# Substitutions in a minibinder against a Pseudomonas NTF2 family protein

The target was a nuclear transport factor 2 (NTF2) family protein from Pseudomonas.

Target sequence: MNTTEQIESTIRALENKRYDAVMNKNLEELAKLAHPKLSYAHSSGGVDTLEEYLQKINTGFYVYKKIEHPIDSFTILNNIVLVRGEMNGEIIVGGEKKTLKNKTLTVWVYIAEEWRFLSYQPTPTIRMPFIS

Starting binder sequence: QLSDKEIEQMIAFLRWLARVYKDQGRIEDGYEVLERLIKKIPPGYPKIAEEVLEEIKEFLEAR

Backbone model:
């Protein structure tokens, strides 16, 4: 039986692993961490499937240089954890450098005895061009 | 839109991903990758399509 503290510690470690994996282009680790039905949204408004996301990292369309990703809070409900936090730093998209400043929601689901990365949604801060 | 090289790279990547899932014991996840892949292979790639169909059979037997 996992306590709230144990689940939060586990998810914090997994968040560190997924960000380390994208920054190091570790596609095998990303595939391991992700649920096959991953929905990955971008502050531009686009949404990738897991396969699209991995392939765009694979080809260098996305390059994650340095990302700070503090966690603000966890919401644990049965086999789901909602992680509120930030994703701040520099990336390259299609060869063009971008600076990210986002509030984030990340969803983890416990399935087949593993936590899987299921969904990611950013909300740009007010210093970003208005999109919504 | 995609060049022949880009199509072949996409196919190779998705075949690799299915193998990653199989190596992790995630047979259904790998099978579903290959099922989606076979539908995306253009008509001009019959040998690759045959190879992917054989891989689908392999995953079905492992289920």
């Amino acid at each position: 039986m996992n306590t709230t503290e144990q689940i939060e510690s586990t998810i914090r470690a997994l968040e560190n692993k997924r960000y380390d994996a994208v920054m190091n282009k570790n596609l095998e680790e990303l595939a391991k961490l992700a649920h096959p039905k991953l929905s990955y949204a971008h502050s531009s408004g686009g949404v990738d499937t897991l396969e699209e996301y991995l392939q765009k990292i694979n080809t260098g369309f996305y390059v994650y240089k340095k990302i700070e990703h503090p966690i603000d809070s966890f919401t644990i409900l049965n086999n789901i954890v909602l992680v509120r936090g930030e994703m701040n730093g520099e990336i390259i998209v299609g060869g063009e450098k971008k600076t990210l400043k986002n509030k984030t929601l990340t969803v983890w689901v416990y399935i087949a005895e593993e936590w899987r990365f299921l969904s990611y949604q950013p909300t740009p801060t007010i210093r970003m061009p208005f999109i919504s | 839109q995609l060049s022949d090289k880009e199509i072949e790279q996409m196919i190779a990547f998705l075949r690799w991903l299915a193998r990653v899932y199989k190596d992790q014991g995630r047979i259904e996840d790998g099978y579903e990758v290959l099922e989606r892949l076979i539908k995306k292979i253009p008509p001009g790639y019959p040998k690759i399509a045959e190879e992917v169909l054989e891989e689908i059979k392999e995953f079905l037997e492992a289920r």

All structures were modelled, and every statement about binding rests on a prediction for the interface, not on a measurement.

## Trial 1: F13M/W16M

In the binder's first helix, F13 packed against target L54, Q55 and N58, and W16 against target L27 and E28. The calculation strongly favored replacing both with methionine. M13 kept the same partners, M16 also reached target A31, and binder L17 and V20 gained packing. Flexible side chains may have let the helix settle closer than the rings did, although neither substitution was tested alone. The variant became the baseline.

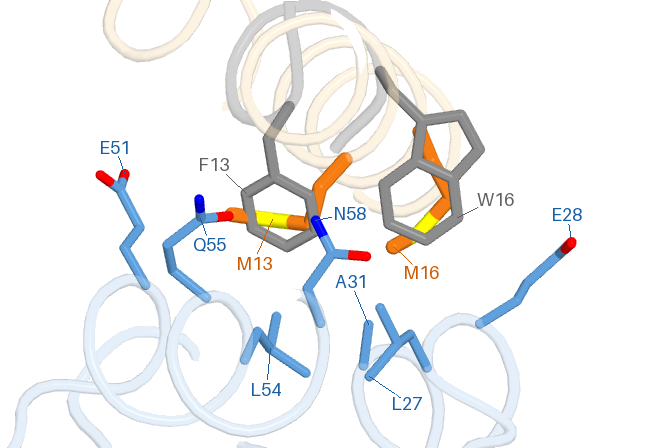
F13M/W16M near target L27, E28, L54 and N58, with old side chains gray, new ones orange and target residues blue. Each close-up shows one of several predicted models, with close polar atoms joined by dashes; the text goes by what most predictions agree on, which may be fewer bonds.

## Trial 2: Q9N/R36S

Binder Q9 hydrogen-bonded to target N58 through both backbone and side chain, while R36, in the second helix, formed a salt bridge with target E51. The variant ranked far lower. N9 kept only the backbone bond, and S36 had no steady contact. Both replacements were probably too short, but their effects could not be separated.

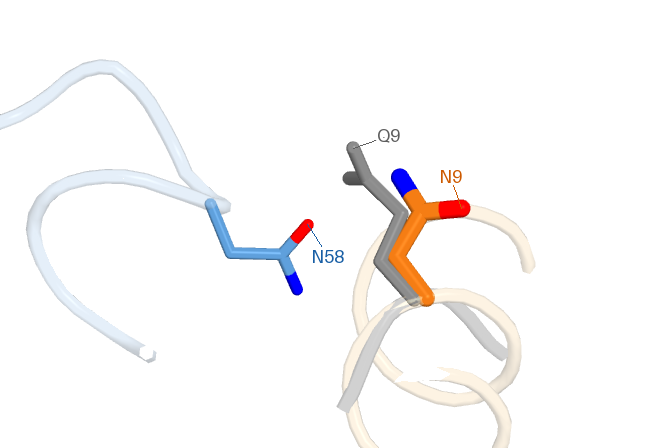
Q9N beside target N58.

## Trial 3: M10Q

Binder M10, in the first helix, lay against target Q55. With glutamine there, the predicted effect was strongly negative. No reliable bound arrangement emerged, so the contacts offered no explanation.

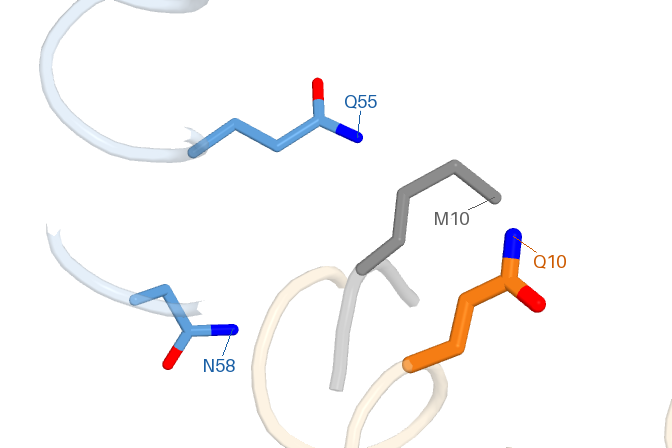
M10Q with target Q55 and N58.

## Trial 4: Q24N

Late in the binder's first helix, Q24 hydrogen-bonded to the backbone of target K32. The shorter amide was heavily disfavored by the calculation. The binder shifted, placing N24 against target N58, and binder M16, L17 and Y21 each lost a contact. This baseline may have relied on the bond to hold its position.

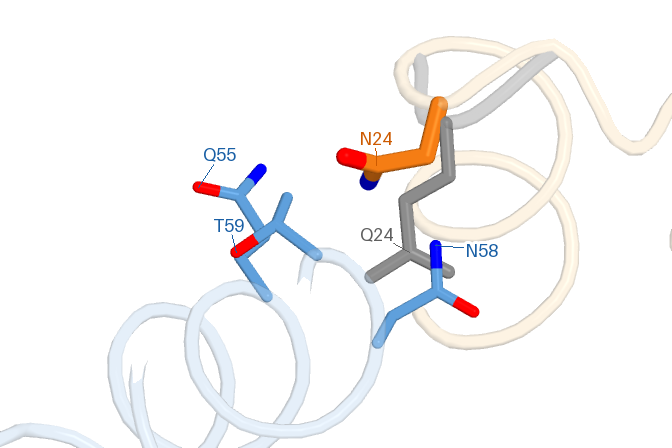
Q24N near target Q55, N58 and T59, with the old binder laid onto the new pose.

## Trial 5: M10S/Q24D

These substitutions replaced the binder residues that touched target Q55 and the K32 backbone, respectively. The variant was predicted to bind more weakly. S10 hydrogen-bonded to Q55, and D24 formed a salt bridge with target R116. The new polar contacts apparently did not repay what the longer side chains had provided.

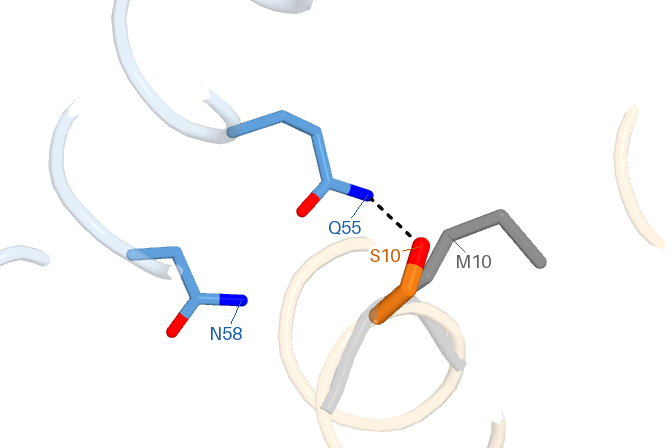
M10S with target Q55 and N58.

## Trial 6: Q9K

Binder Q9 made two hydrogen bonds with target N58. Lysine left the ranking essentially unchanged. K9 reproduced both bonds and added packing on N58, so it seemed an equivalent partner here. The baseline retained Q9.

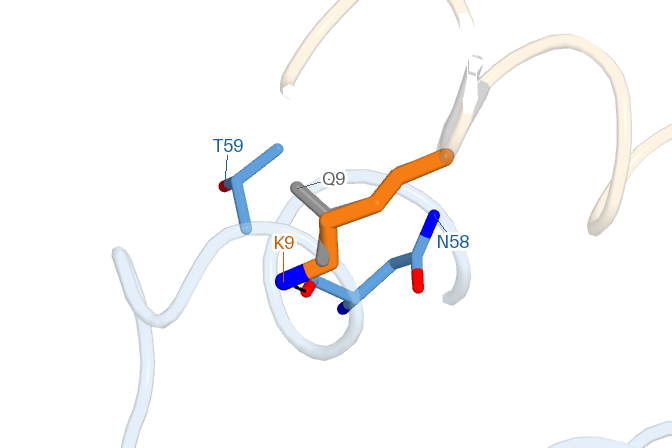
Q9K near target N58 and T59.

## Trial 7: R26W

R26, in the loop between the binder's first two helices, rested on target P36, close to the like charge of target R116. Tryptophan was favored by the calculation. W26 packed on P36 and target I111, binder Y21 reached target L50, and binder Q24 gained a hydrogen bond to R116. The ring probably covered this nonpolar patch better while removing a repulsion. R26W was carried forward.

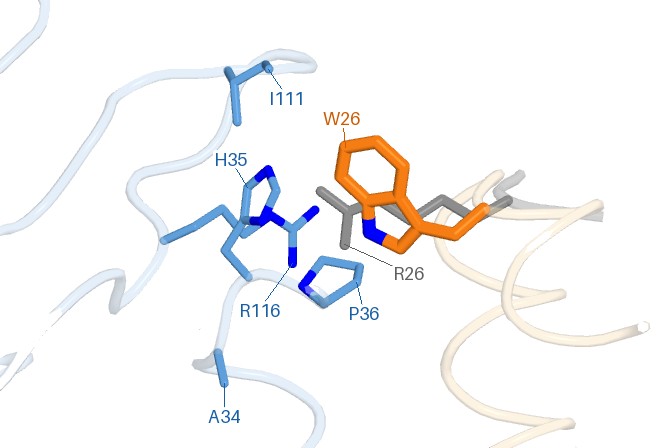
R26W among target P36, I111 and R116.

## Trial 8: M13V/Y21S

Binder M13 contacted target L54, Q55 and N58, and binder Y21 contacted target P36 and L50. Shrinking both had a large negative predicted effect. The model could not place the binder with confidence. Packing was plausibly lost at two separate sites, though either substitution could have dominated.

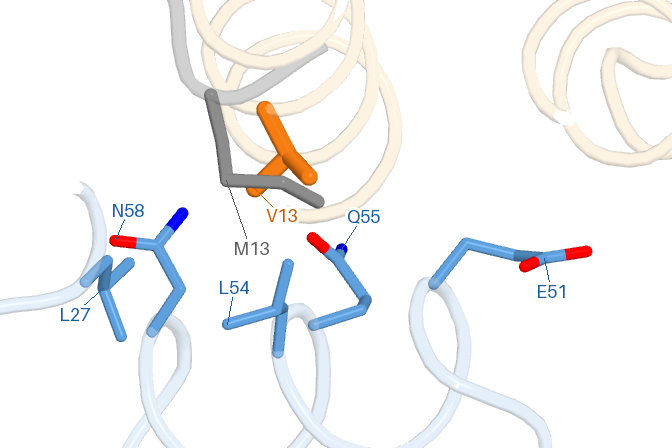
M13V near target L54, Q55 and N58.

## Trial 9: L17W

Binder L17, midway along the first helix, packed against target E51 and L54. The tryptophan variant fell far below the baseline in rank. It gave no dependable pose, suggesting that the ring was too large for this central position.

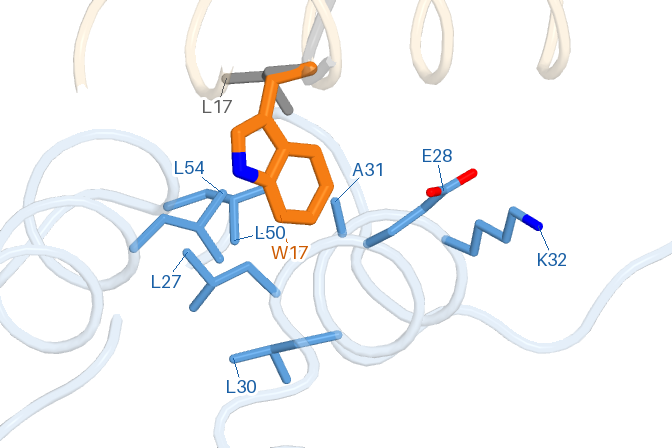
L17W near target A31, L50 and L54, with the variant laid onto the earlier design's pose.

## Trial 10: W26R/R36K

Binder W26 covered target P36 and I111, and binder R36 paired with target E51. Predicted binding was much weaker with the two substitutions. R26 touched only P36, and the gains that binder Y21 and Q24 had made in trial 7 disappeared. K36 held no steady contact despite its positive charge. The reversal at position 26 probably explained part of the decline, and the lost salt bridge may have added to it.

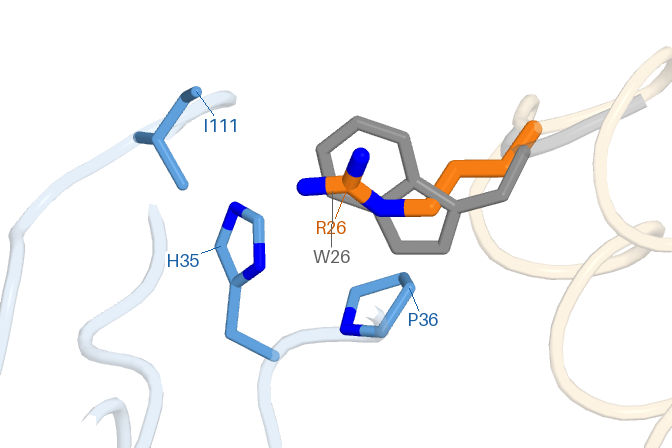
W26R with target H35, P36 and I111.

## Trial 11: M10L/Q24T

Binder M10 packed on target Q55, while binder Q24 now hydrogen-bonded to both the target's K32 backbone and R116. This pair ranked lower. L10 still packed on Q55, but T24 only grazed R116. The missing bonds were a plausible cause, although neither substitution was isolated.

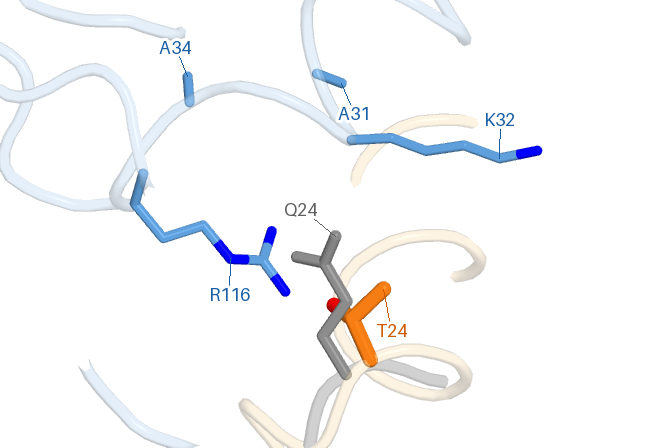
Q24T near target K32 and R116.

## Trial 12: L17K/V33E

Binder L17 sat against target E51 and L54, and V33, in the binder's second helix, just brushed E51. The calculation strongly disfavored the two charged replacements. No trustworthy complex was obtained. Burying a lysine beside L54 and bringing a glutamate near E51 could each have been costly.

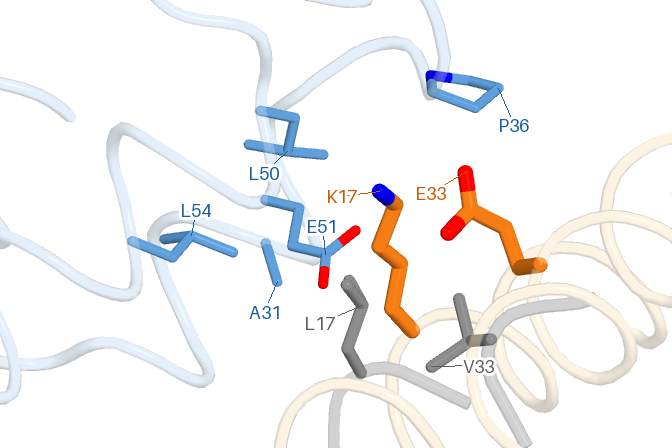
L17K/V33E near target L50, E51 and L54.

## Trial 13: L17F

Phenylalanine replaced the binder leucine that packed on target E51 and L54. The predicted effect was negative and large. F17 kept those partners and added target A31 and L50, but binder Y21 lost L50 and binder W26 lost target I111. As with tryptophan, bulk was the likely problem, with the ring gaining contacts at the expense of other residues.

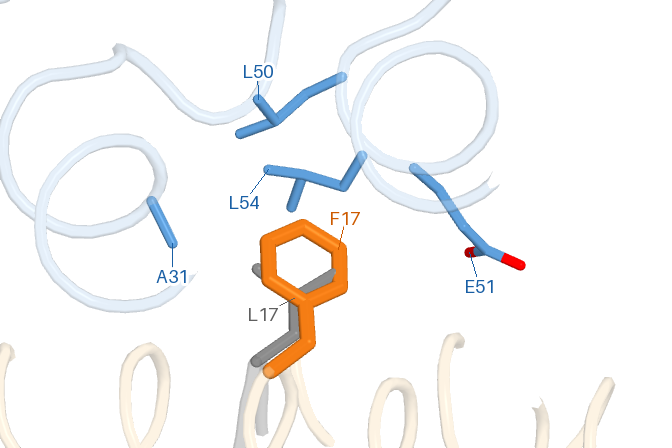
L17F among target A31, L50, E51 and L54.

## Trial 14: Q24N

This substitution returned on the W26 baseline, where binder Q24 bonded to the target's K32 backbone and R116. The variant ranked about level with the baseline. N24 only skimmed both residues, so the bonds appeared dispensable here, which also weakened the explanation offered for trial 11. W26 may have supplied anchoring that was absent in trial 4. Q24 was retained.

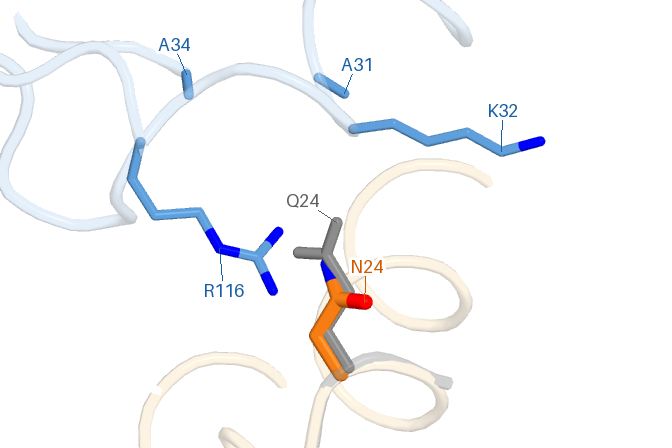
Q24N near target A31, K32 and R116.

## Trial 15: Q9K

In the current baseline, binder Q9 bonded to target N58 only through its own backbone. The lysine variant was predicted to bind more tightly. K9 added a hydrogen bond to the N58 backbone and packed against that residue. Unlike in trial 6, it supplied a bond that glutamine was not making, which may explain the difference. Q9K joined the baseline.

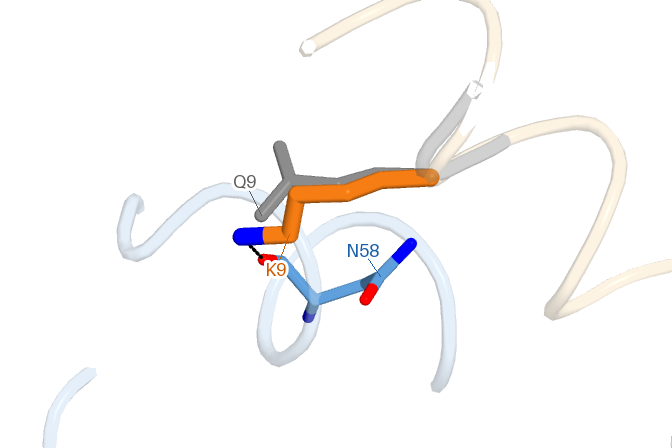
Q9K beside target N58.

## Trial 16: K9L

Binder K9 made two hydrogen bonds with target N58 and packed against it. Leucine lowered the rank. L9 preserved the packing and the bond from its own backbone, but a hydrocarbon side chain cannot donate a hydrogen bond, and that loss was the likely cost.

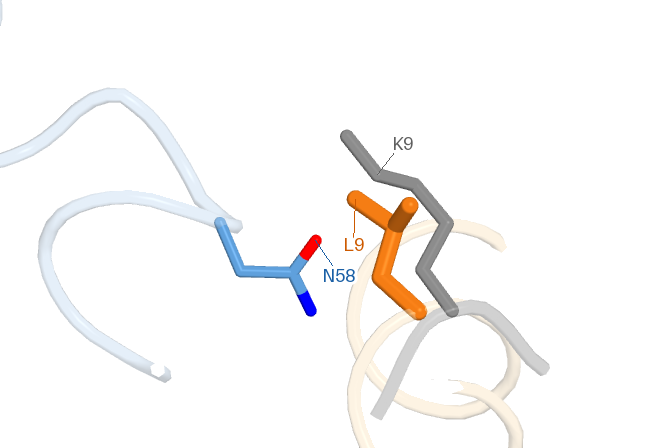
K9L beside target N58.

## Trial 17: V33Q

Binder V33 made only marginal contact with target E51. Glutamine was predicted to weaken binding greatly. Q33 packed on E51, and salt bridges appeared from binder R19 to target E28 and from binder D29 to target K37, while binder L14 lost its contact with E51. These mostly added contacts did not readily explain the decline.

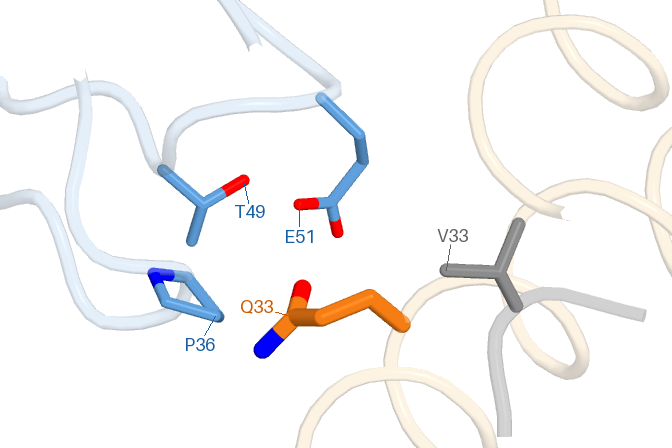
V33Q near target P36, T49 and E51.

## Trial 18: M10Q

Binder M10 still packed on target Q55, now in a baseline carrying K9 and W26. The predicted effect of glutamine was positive. Q10 kept that packing, extended it to target T59 and hydrogen-bonded to Q55 through its backbone, although binder K9 came near the like charge of target K25. An amide plausibly suited this polar edge once the binder was better anchored, which would reconcile the result with trial 3. The substitution was kept.

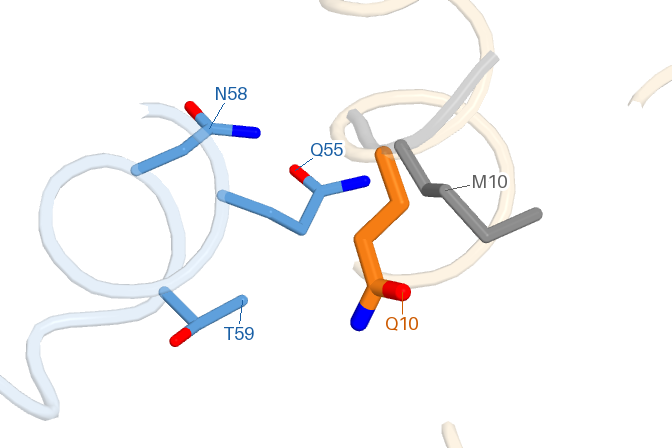
M10Q with target Q55, N58 and T59.

## Trial 19: M13I

Binder M13 lay across target L54, Q55 and N58. Isoleucine was disfavored by the calculation. I13 kept Q55 and N58 but exchanged L54 for target L27. The shorter, branched side chain probably fitted against L54 less well than methionine.

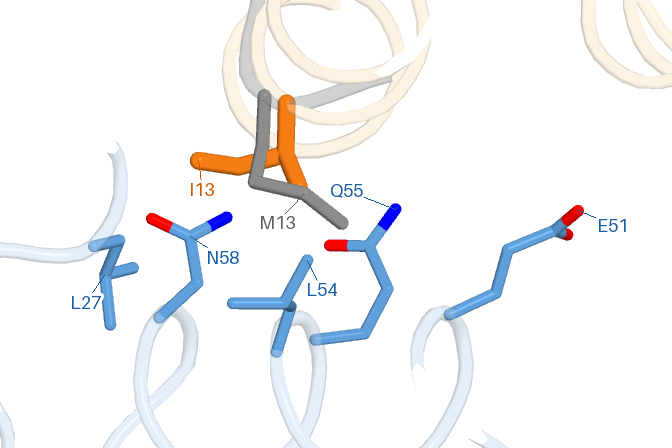
M13I among target L27, L54, Q55 and N58.

## Final design and requirements of the target

The best design was the trial 18 variant, Q9K/M10Q/F13M/W16M/R26W relative to the start. It ranked far higher than the starting binder, and its interface was predicted with confidence.

Final binder sequence: QLSDKEIEKQIAMLRMLARVYKDQGWIEDGYEVLERLIKKIPPGYPKIAEEVLEEIKEFLEAR

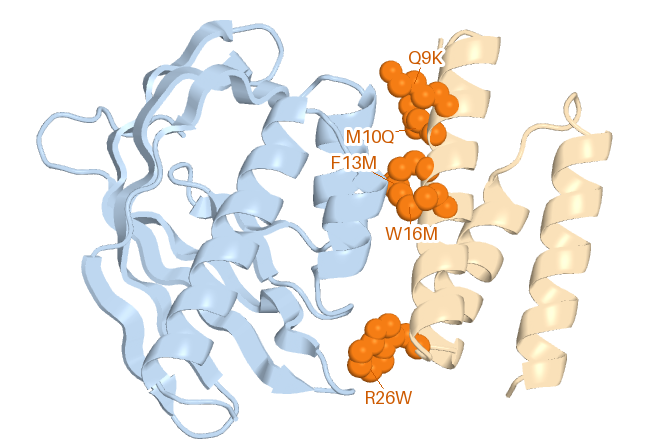
The final complex, with the target pale blue, the binder pale orange and side chains that differ from the start as orange spheres.

At the center of the interface, the predictions favored flexible or medium-sized nonpolar side chains on the binder's first helix. Binder M13 and L17 covered target L54, and binder M16 covered target L27, E28 and A31. Aromatic rings at binder position 17 and isoleucine at 13 were disfavored. Rings were better placed near target P36, where binder W26 also reached target I111 and binder Y21 reached target L50. Arginine at binder position 26, close to target R116, ranked below tryptophan.

At the polar edge formed by target Q55, N58 and T59, the predictions favored a long hydrogen-bond donor at binder position 9 and glutamine at 10. K9 helped only after W26 was present, and Q10 only in the baseline carrying both. No replacement improved on binder Q24, although asparagine was tolerated alongside W26.

Near target E51, the predictions favored keeping binder R36 for its salt bridge and leaving binder V33 small and nonpolar, though R36 was only ever changed alongside another residue. Additional contacts alone were a poor guide, since L17F and V33Q both made more and ranked far lower.